# Designing a nanobody against the cysteine protease Prp

The target is ribosomal processing cysteine protease Prp: MIRAVFGRDRVTVMGHAGYAPKGQDIVCAAASALVFALIGSLRQEENLREVVIRPGYVTAAAKGPCRAELELVRCGLAQLAAQYPQCVEVEGNCR

The starting binder is a nanobody (VHH) of 113 residues: QVQLVESGGGLVQPGRSLRLSCAASGYTVSLGRTAWYRQAPGKQRELVASIYPNGGTEYADSVKGRFTISRDNGKNTVYLQMNSLKPEDTAVYYCNVYSPDYWGQGTQVTVSS

Co-folded model of the target and the binder:
Amino acid sequence: MIRAVFGRDRVTVMGHAGYAPKGQDIVCAAASALVFALIGSLRQEENLREVVIRPGYVTAAAKGPCRAELELVRCGLAQLAAQYPQCVEVEGNCR
Amino acid sequence: QVQLVESGGGLVQPGRSLRLSCAASGYTVSLGRTAWYRQAPGKQRELVASIYPNGGTEYADSVKGRFTISRDNGKNTVYLQMNSLKPEDTAVYYCNVYSPDYWGQGTQVTVSS
């Protein structure tokens, strides 16, 4: 299961979806794309304070305002969680 | 709360077959990864087979062609069909549904003359 935890200025994404074998897991691919888009957007805006990337773990934290970007990513992950129960879980909010 | 109950282990002669069962509660086997692991005395626990929500399967090289993982969604149960059993297959077999979160108590498989 992927577990995504949202805060006001950050998100942490842990685990693996376990939807399909390695190289076939479209749920992991979709979740990764959302997180990479967030990191890329924050970096382009010079708003990235912290990023940690390791196997099965990603944290990204902003320097300043980022609610719109975090809400976009949270909405996408929440849609994945609804479509693939027991593969994705979303906790917290961006307030 | 997740519970996993393994059954179907026993003592069998080489070349025979066994079918292990993993009955799940608090977890839907069709919606997540389920795996069989085994641990022989003095060895590390090793992955034997996995089944995924999309129906994909994976096997350890040592069991390919002999073991088959499957599931019955109506019974919420995952199976391991073990054919052509060898003494090297002797181990405690464990069912796992979250790595490393939930494990069954295990079922003993002994392959001996």

The site consists mainly of two loop segments of Prp, Gly18 to Pro21 and Tyr84 to Cys87, with Met1 on a nearby strand. Initially, the binder's CDR1 meets Prp Pro85, Gln86 and Gly18, while CDR2 lies along Gly18 to Pro21. Numbering is sequential along each chain and follows no antibody scheme.

However plausible they look, all structures and binding effects here are computed, not measured. Each variant is built on and compared with the current lead, the best design so far. Swaps are always in the binder.

## Variant 1

Swapping Gly56 to Ile and Glu58 to Tyr, both in CDR2, greatly reduces predicted binding. In the starting design, Glu58 rests against Prp Pro21 and Gly56 grazes it. The variant has no reliable pose, so its contacts are unknown. Added bulk may crowd this edge of the site, or the loop may need glycine's flexibility.

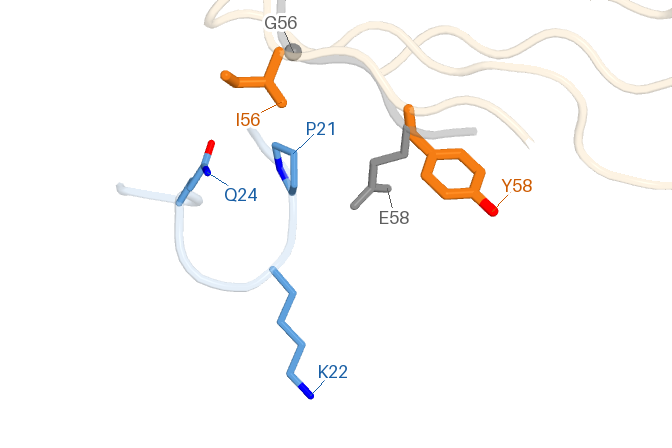
Gly56 to Ile and Glu58 to Tyr near Prp Pro21, Lys22 and Gln24, with old side chains gray, new ones orange and target residues blue. Dashes in these pictures mark polar contacts in a single prediction; the text goes by what most predictions agree on, which may be fewer bonds.

## Variant 2

With Tyr52 to Trp in CDR2 and Tyr98 to Gln in CDR3, the modelled interface deteriorates sharply. Tyr52 spans Prp Gly18 to Pro21, whereas Tyr98 only brushes Prp Met1. No convincing complex emerges. The larger indole may fit poorly along the loop, though the swaps cannot be judged separately.

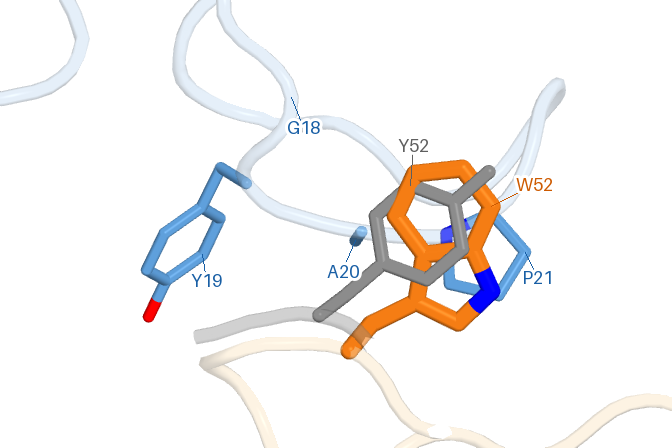
Tyr52 to Trp beside Prp Gly18, Tyr19, Ala20 and Pro21.

## Variant 3

The CDR1 pair Tyr27 to His and Leu31 to Thr comes out behind in the prediction. Both new residues hydrogen-bond to Prp Gln86, but the packing from position 27 goes, as do the contact of position 31 with Prp Pro85 and the bond from binder Thr28's backbone to Gln86. The new polar contacts apparently do not repay these losses.

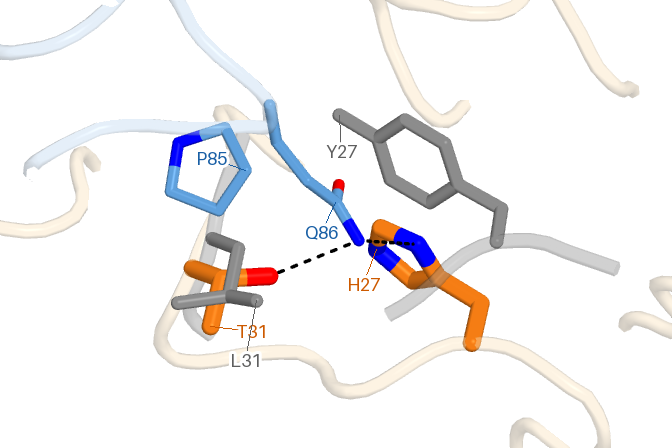
Tyr27 to His and Leu31 to Thr with Prp Pro85 and Gln86.

## Variant 4

Leu31 to Lys together with Gly56 to Leu is predicted to bind far more weakly. Leu31 lies against Prp Pro85 and Gln86 in the lead, but the variant cannot be placed with confidence. Either swap could be responsible, although this again puts a bulky residue in place of Gly56.

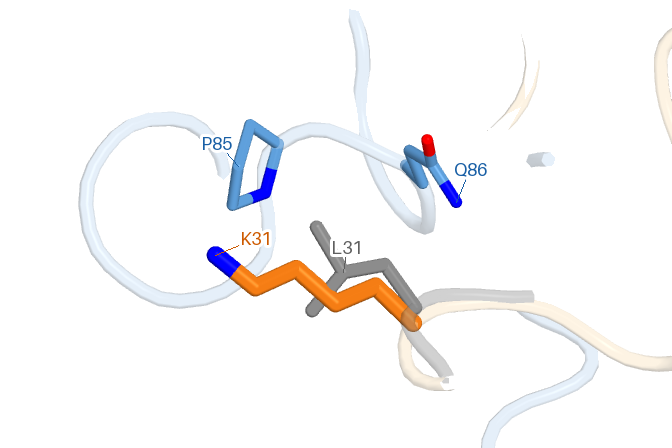
Leu31 to Lys near Prp Pro85 and Gln86.

## Variant 5

Changing Gly56 to Tyr and Thr57 to Ser is predicted to destabilize the complex severely. Both original CDR2 residues only skim Prp Pro21, and the variant finds no dependable pose. The recurring losses when Gly56 is replaced suggest that it matters for loop shape or clearance. The starting design remains the current lead.

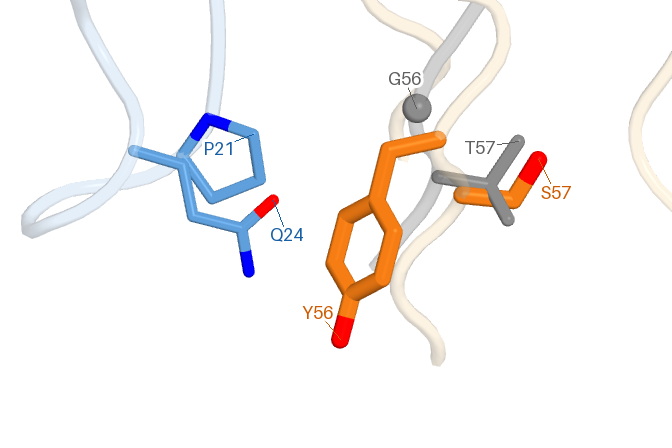
Gly56 to Tyr and Thr57 to Ser near Prp Pro21 and Gln24.

## Variant 6

Leu31 to Arg with Pro53 to Tyr improves predicted binding. Pro53, in CDR2, only packs against Prp Tyr19. Tyr53 keeps that contact, reaches Prp Tyr84 and Cys87, and forms backbone-to-backbone hydrogen bonds with Prp Gly18 and Tyr19. Unlike proline, it has a backbone NH to donate, and its ring is long enough to bridge the two target loops.

Arg31 trades leucine's packing for a bond from its own backbone to Prp Gln86. Either swap may contribute, and both pass into the new current lead.

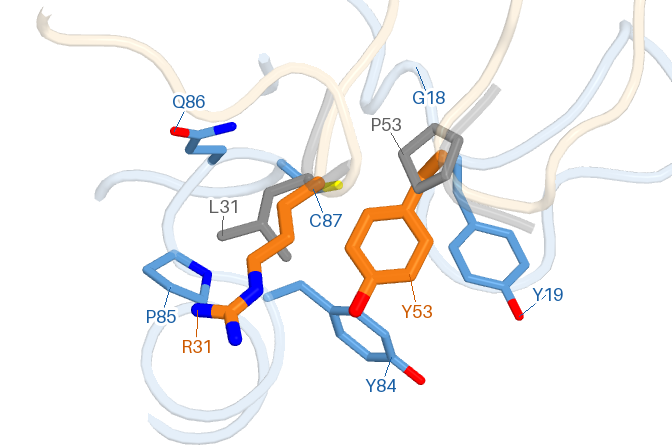
Pro53 to Tyr and Leu31 to Arg with Prp Gly18, Tyr19 and Tyr84 to Cys87.

## Variant 7

After Tyr53 to Gln and Asn54 to Gly, predicted binding is greatly reduced. In the lead, both positions pair with the backbone of Prp Tyr19, and Asn54 also lies against Tyr19 and Ala20. The variant's pose is uncertain. Removing the bridging ring and the neighbouring side chain may leave CDR2 too loosely anchored.

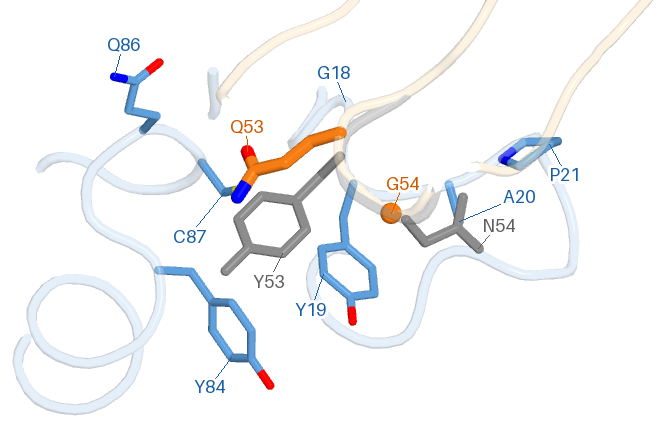
Tyr53 to Gln and Asn54 to Gly with Prp Gly18 to Pro21, Tyr84, Gln86 and Cys87.

## Variant 8

Tyr27 to Phe plus Arg31 to Lys comes out ahead in the prediction and becomes the current lead. Phe27 packs against Prp Gln86 as tyrosine does, and Lys31 retains the backbone bond to that residue. The swaps conserve an aromatic ring and a positive charge, and the unchanged contacts do not explain the gain.

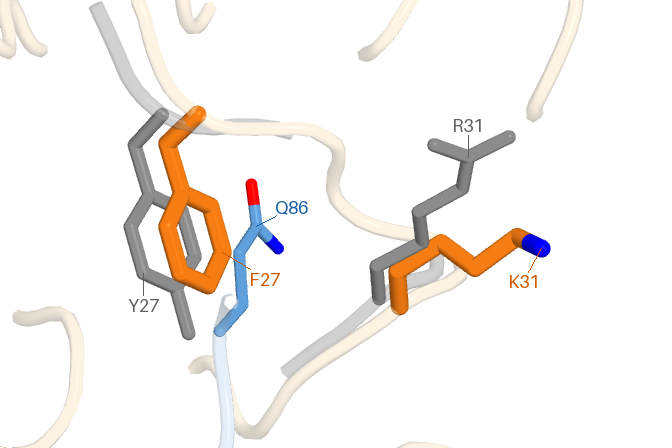
Tyr27 to Phe and Arg31 to Lys around Prp Gln86.

## Variant 9

The modelled interface deteriorates markedly with Tyr52 to Phe and Tyr53 to Ser. Phe52 covers the same stretch of Prp as before, and Ser53 keeps the backbone bonds and the contact with Prp Tyr19. Serine is too short to reach Prp Tyr84 and Cys87, however. That lost bridge is a likely cost, despite new packing of binder Lys31 on Prp Gln86, although the missing hydroxyl at 52 may also matter.

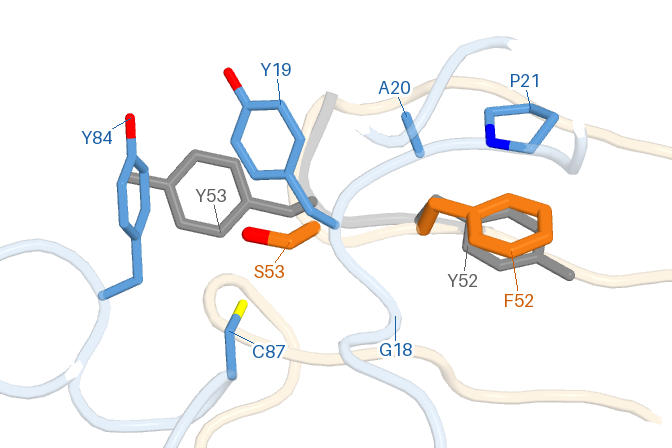
Tyr52 to Phe and Tyr53 to Ser with Prp Gly18 to Pro21, Tyr84 and Cys87.

## Variant 10

Combining Asn54 to Tyr with Ser99 to Asp leaves the design far behind in the prediction, without a trustworthy pose. Asn54 sits against Prp Tyr19 and Ala20, where a large ring may not fit. Ser99, in CDR3, has no consistent target contact, but an added charge there could act indirectly.

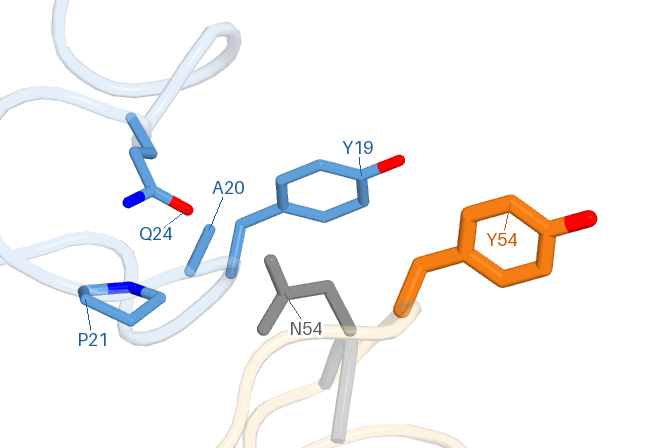
Asn54 to Tyr near Prp Tyr19, Ala20, Pro21 and Gln24.

## Variant 11

Phe27 to Leu and Gly32 to Ala, both in CDR1, are together predicted to weaken binding. Leu27 only grazes Prp Gln86, while Ala32, like glycine, makes marginal contact with Prp Gly18 and Gln86. Elsewhere, binder Lys31 gains packing on Gln86, and binder Tyr98 bonds to the backbones of Prp Met1 and His16. These gains do not rescue the design, perhaps because a flat ring at 27 covers the glutamine better than a branched chain.

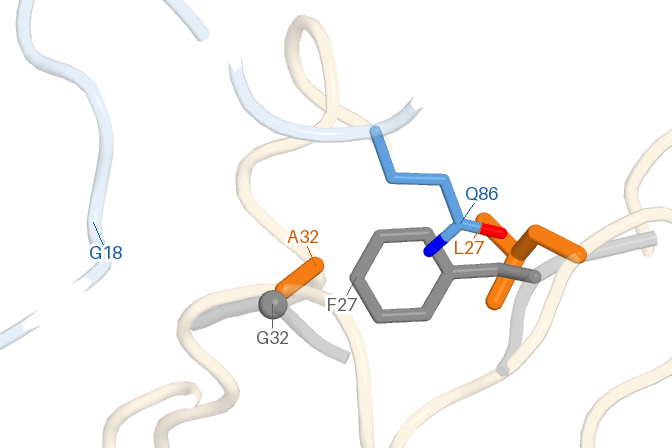
Phe27 to Leu and Gly32 to Ala with Prp Gly18 and Gln86.

## Variant 12

A variant carrying Phe27 to Ile and Asn54 to Asp is predicted to bind much more weakly. Ile27 also loses most contact with Prp Gln86, although binder Lys31 again packs there and binder Tyr98 bonds to the Prp His16 backbone. Asp54 preserves asparagine's contacts. Its charge may be costly to bury against Prp Tyr19 and Ala20, adding to the loss of the ring.

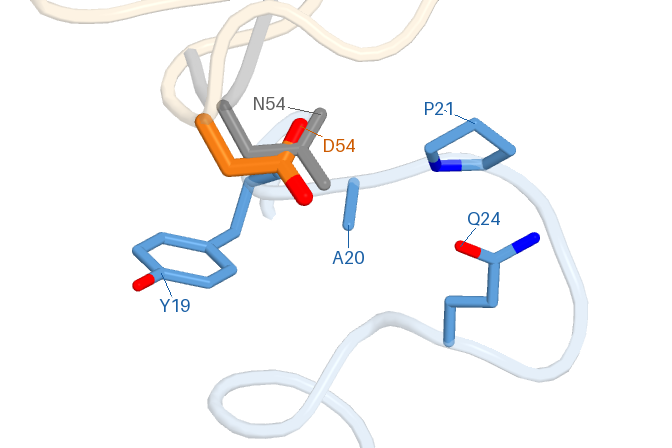
Asn54 to Asp near Prp Tyr19, Ala20, Pro21 and Gln24.

## Variant 13

Asn54 to Thr with Glu58 to Asp is predicted to stabilize the complex. Thr54 keeps the backbone pairing with Prp Tyr19 and the packing on Tyr19 and Ala20, and its hydroxyl adds a hydrogen bond to the Tyr19 backbone. The shorter Asp58 largely withdraws from Prp Pro21. The added bond is a plausible source of the gain, though neither swap is tested alone. Both are carried forward in the current lead.

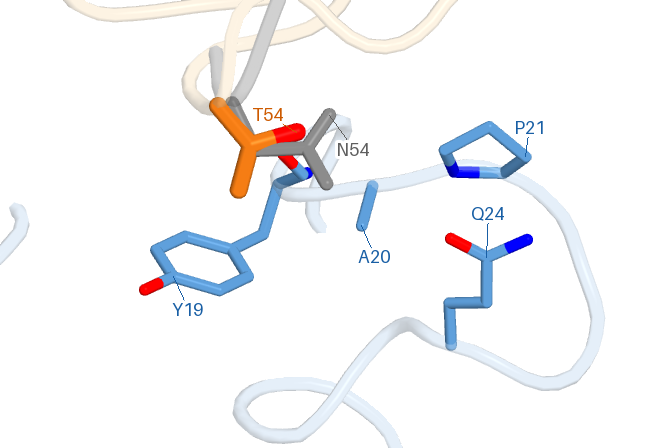
Asn54 to Thr near Prp Tyr19, Ala20, Pro21 and Gln24.

## Variant 14

Predicted binding is sharply reduced by Lys31 to Tyr with Tyr52 to Phe. No well-defined pose shows what becomes of the bond from position 31 to Prp Gln86, or of the packing along Prp Gly18 to Pro21. Phe52 makes tyrosine's contacts in variant 9, which casts some suspicion on the ring at 31, but both Phe52 variants fare badly.

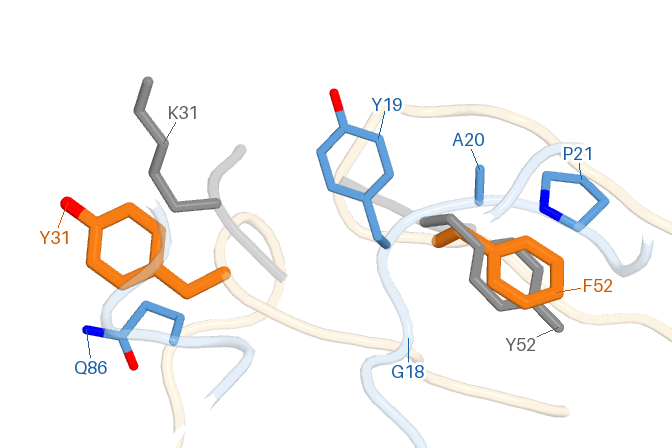
Lys31 to Tyr and Tyr52 to Phe with Prp Gly18 to Pro21 and Gln86.

## Variant 15

Phe27 to Tyr and Lys31 to Leu, which restore the starting CDR1, come out far behind in the prediction. Tyr27 still packs on Prp Gln86, and Leu31 keeps the backbone bond while adding packing there. The contacts do not account for the loss. They do show that this bond can form without a basic side chain at 31.

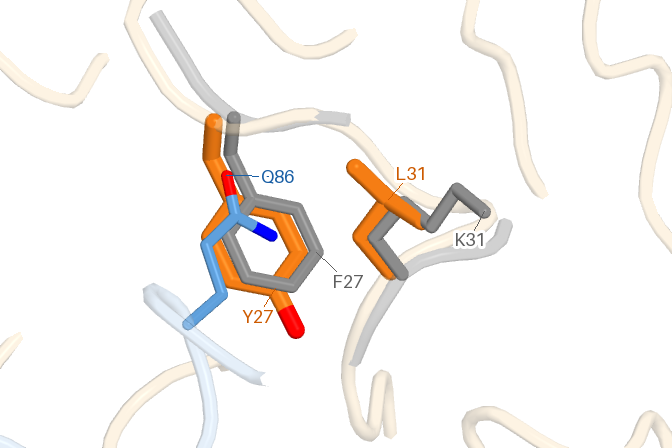
Phe27 to Tyr and Lys31 to Leu around Prp Gln86.

## Variant 16

With Tyr52 to Arg and Asp58 to Arg, the modelled interface deteriorates badly and no credible pose remains. A flexible, charged chain probably substitutes poorly for the ring lying along Prp Gly18 to Pro21. The charge reversal at 58, on the fringe of Pro21, could also be unfavorable near Prp Lys22.

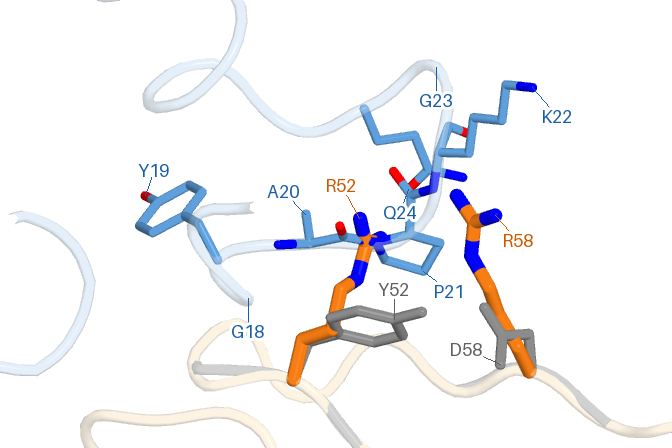
Tyr52 to Arg and Asp58 to Arg, laid onto the earlier design's pose, with Prp Gly18 to Gln24.

## Variant 17

Swapping Tyr53 to Val and Thr54 to Lys is predicted to destabilize the complex greatly. The backbone pairing survives, but Val53 falls short of Prp Tyr84, and Lys54 loses threonine's side-chain bond to Prp Tyr19 and its packing on Ala20. Binder Tyr98 also loses the contact it has with Prp Gln86 in the lead. As in variant 9, backbone pairing alone appears insufficient.

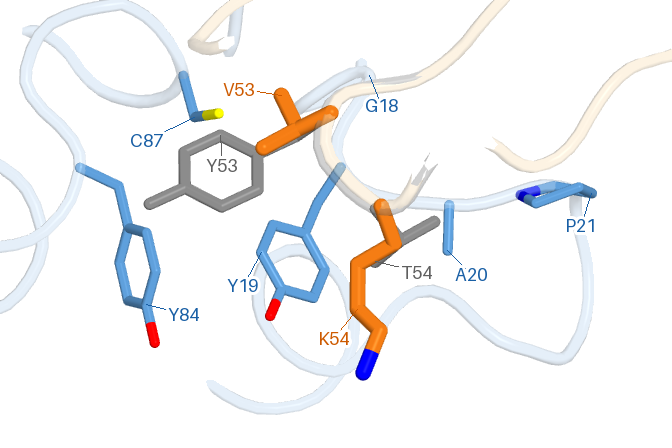
Tyr53 to Val and Thr54 to Lys with Prp Gly18 to Pro21, Tyr84 and Cys87.

## Variant 18

Lys31 to Asn alongside Gly32 to Ala is predicted to bind far more weakly. In the lead, the Lys31 backbone bonds to Prp Gln86 and Gly32 sits close to Prp Gly18 and Gln86. The variant has no reliable pose. Both Ala32 variants lose ground, so even a methyl group may disturb CDR1 here, though Asn31 could equally be responsible.

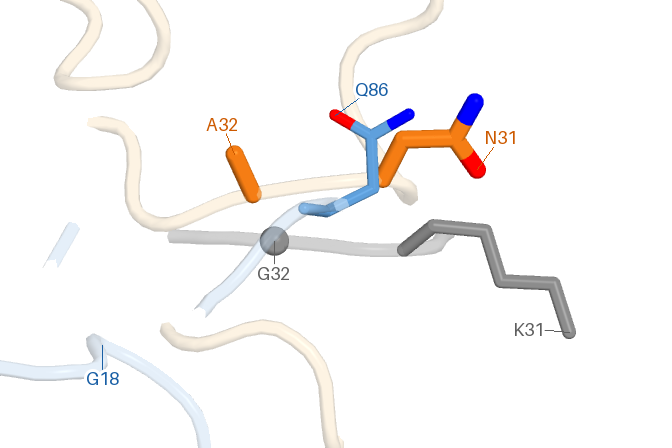
Lys31 to Asn and Gly32 to Ala with Prp Gly18 and Gln86.

## The final design

The best design overall is variant 13: QVQLVESGGGLVQPGRSLRLSCAASGFTVSKGRTAWYRQAPGKQRELVASIYYTGGTDYADSVKGRFTISRDNGKNTVYLQMNSLKPEDTAVYYCNVYSPDYWGQGTQVTVSS

It differs from the start by Tyr27 to Phe, Leu31 to Lys, Pro53 to Tyr, Asn54 to Thr and Glu58 to Asp. Its predicted binding is greatly improved over the starting design, and its interface is modelled with confidence.

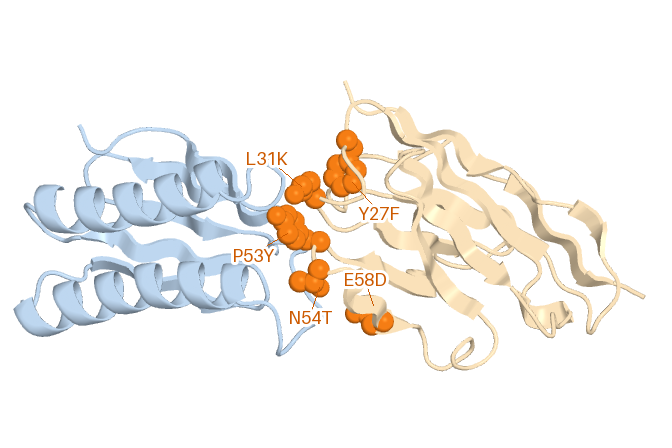
The whole final complex, with Prp pale blue, the binder pale orange and side chains that differ from the start as orange spheres.

## What Prp wants from a binder

The predictions favor a CDR2 that pairs with the backbone of Prp Gly18 and Tyr19 and covers that loop with aromatic rings. Binder Tyr52 lies along Gly18 to Pro21, and Tyr53 bridges Tyr19 and Tyr84. Position 54 does best with a small, neutral threonine that can bond to the Tyr19 backbone.

Prp Gln86 is the other anchor. The favored binder packs Phe27 against it and bonds to it through the backbones of Thr28 and Lys31. Lysine's advantage at 31 is not explained by its contacts. Binder Arg33 on Prp Gly18, and Tyr98 on Prp Met1 and Gln86, complete the interface.

The predictions argue against replacing Tyr52, losing the ring at 27 or 53, putting bulk or charge at 54, and adding side chains at Gly32 or Gly56. Because every swap is made with a partner, these preferences are inferred from pairs and patterns.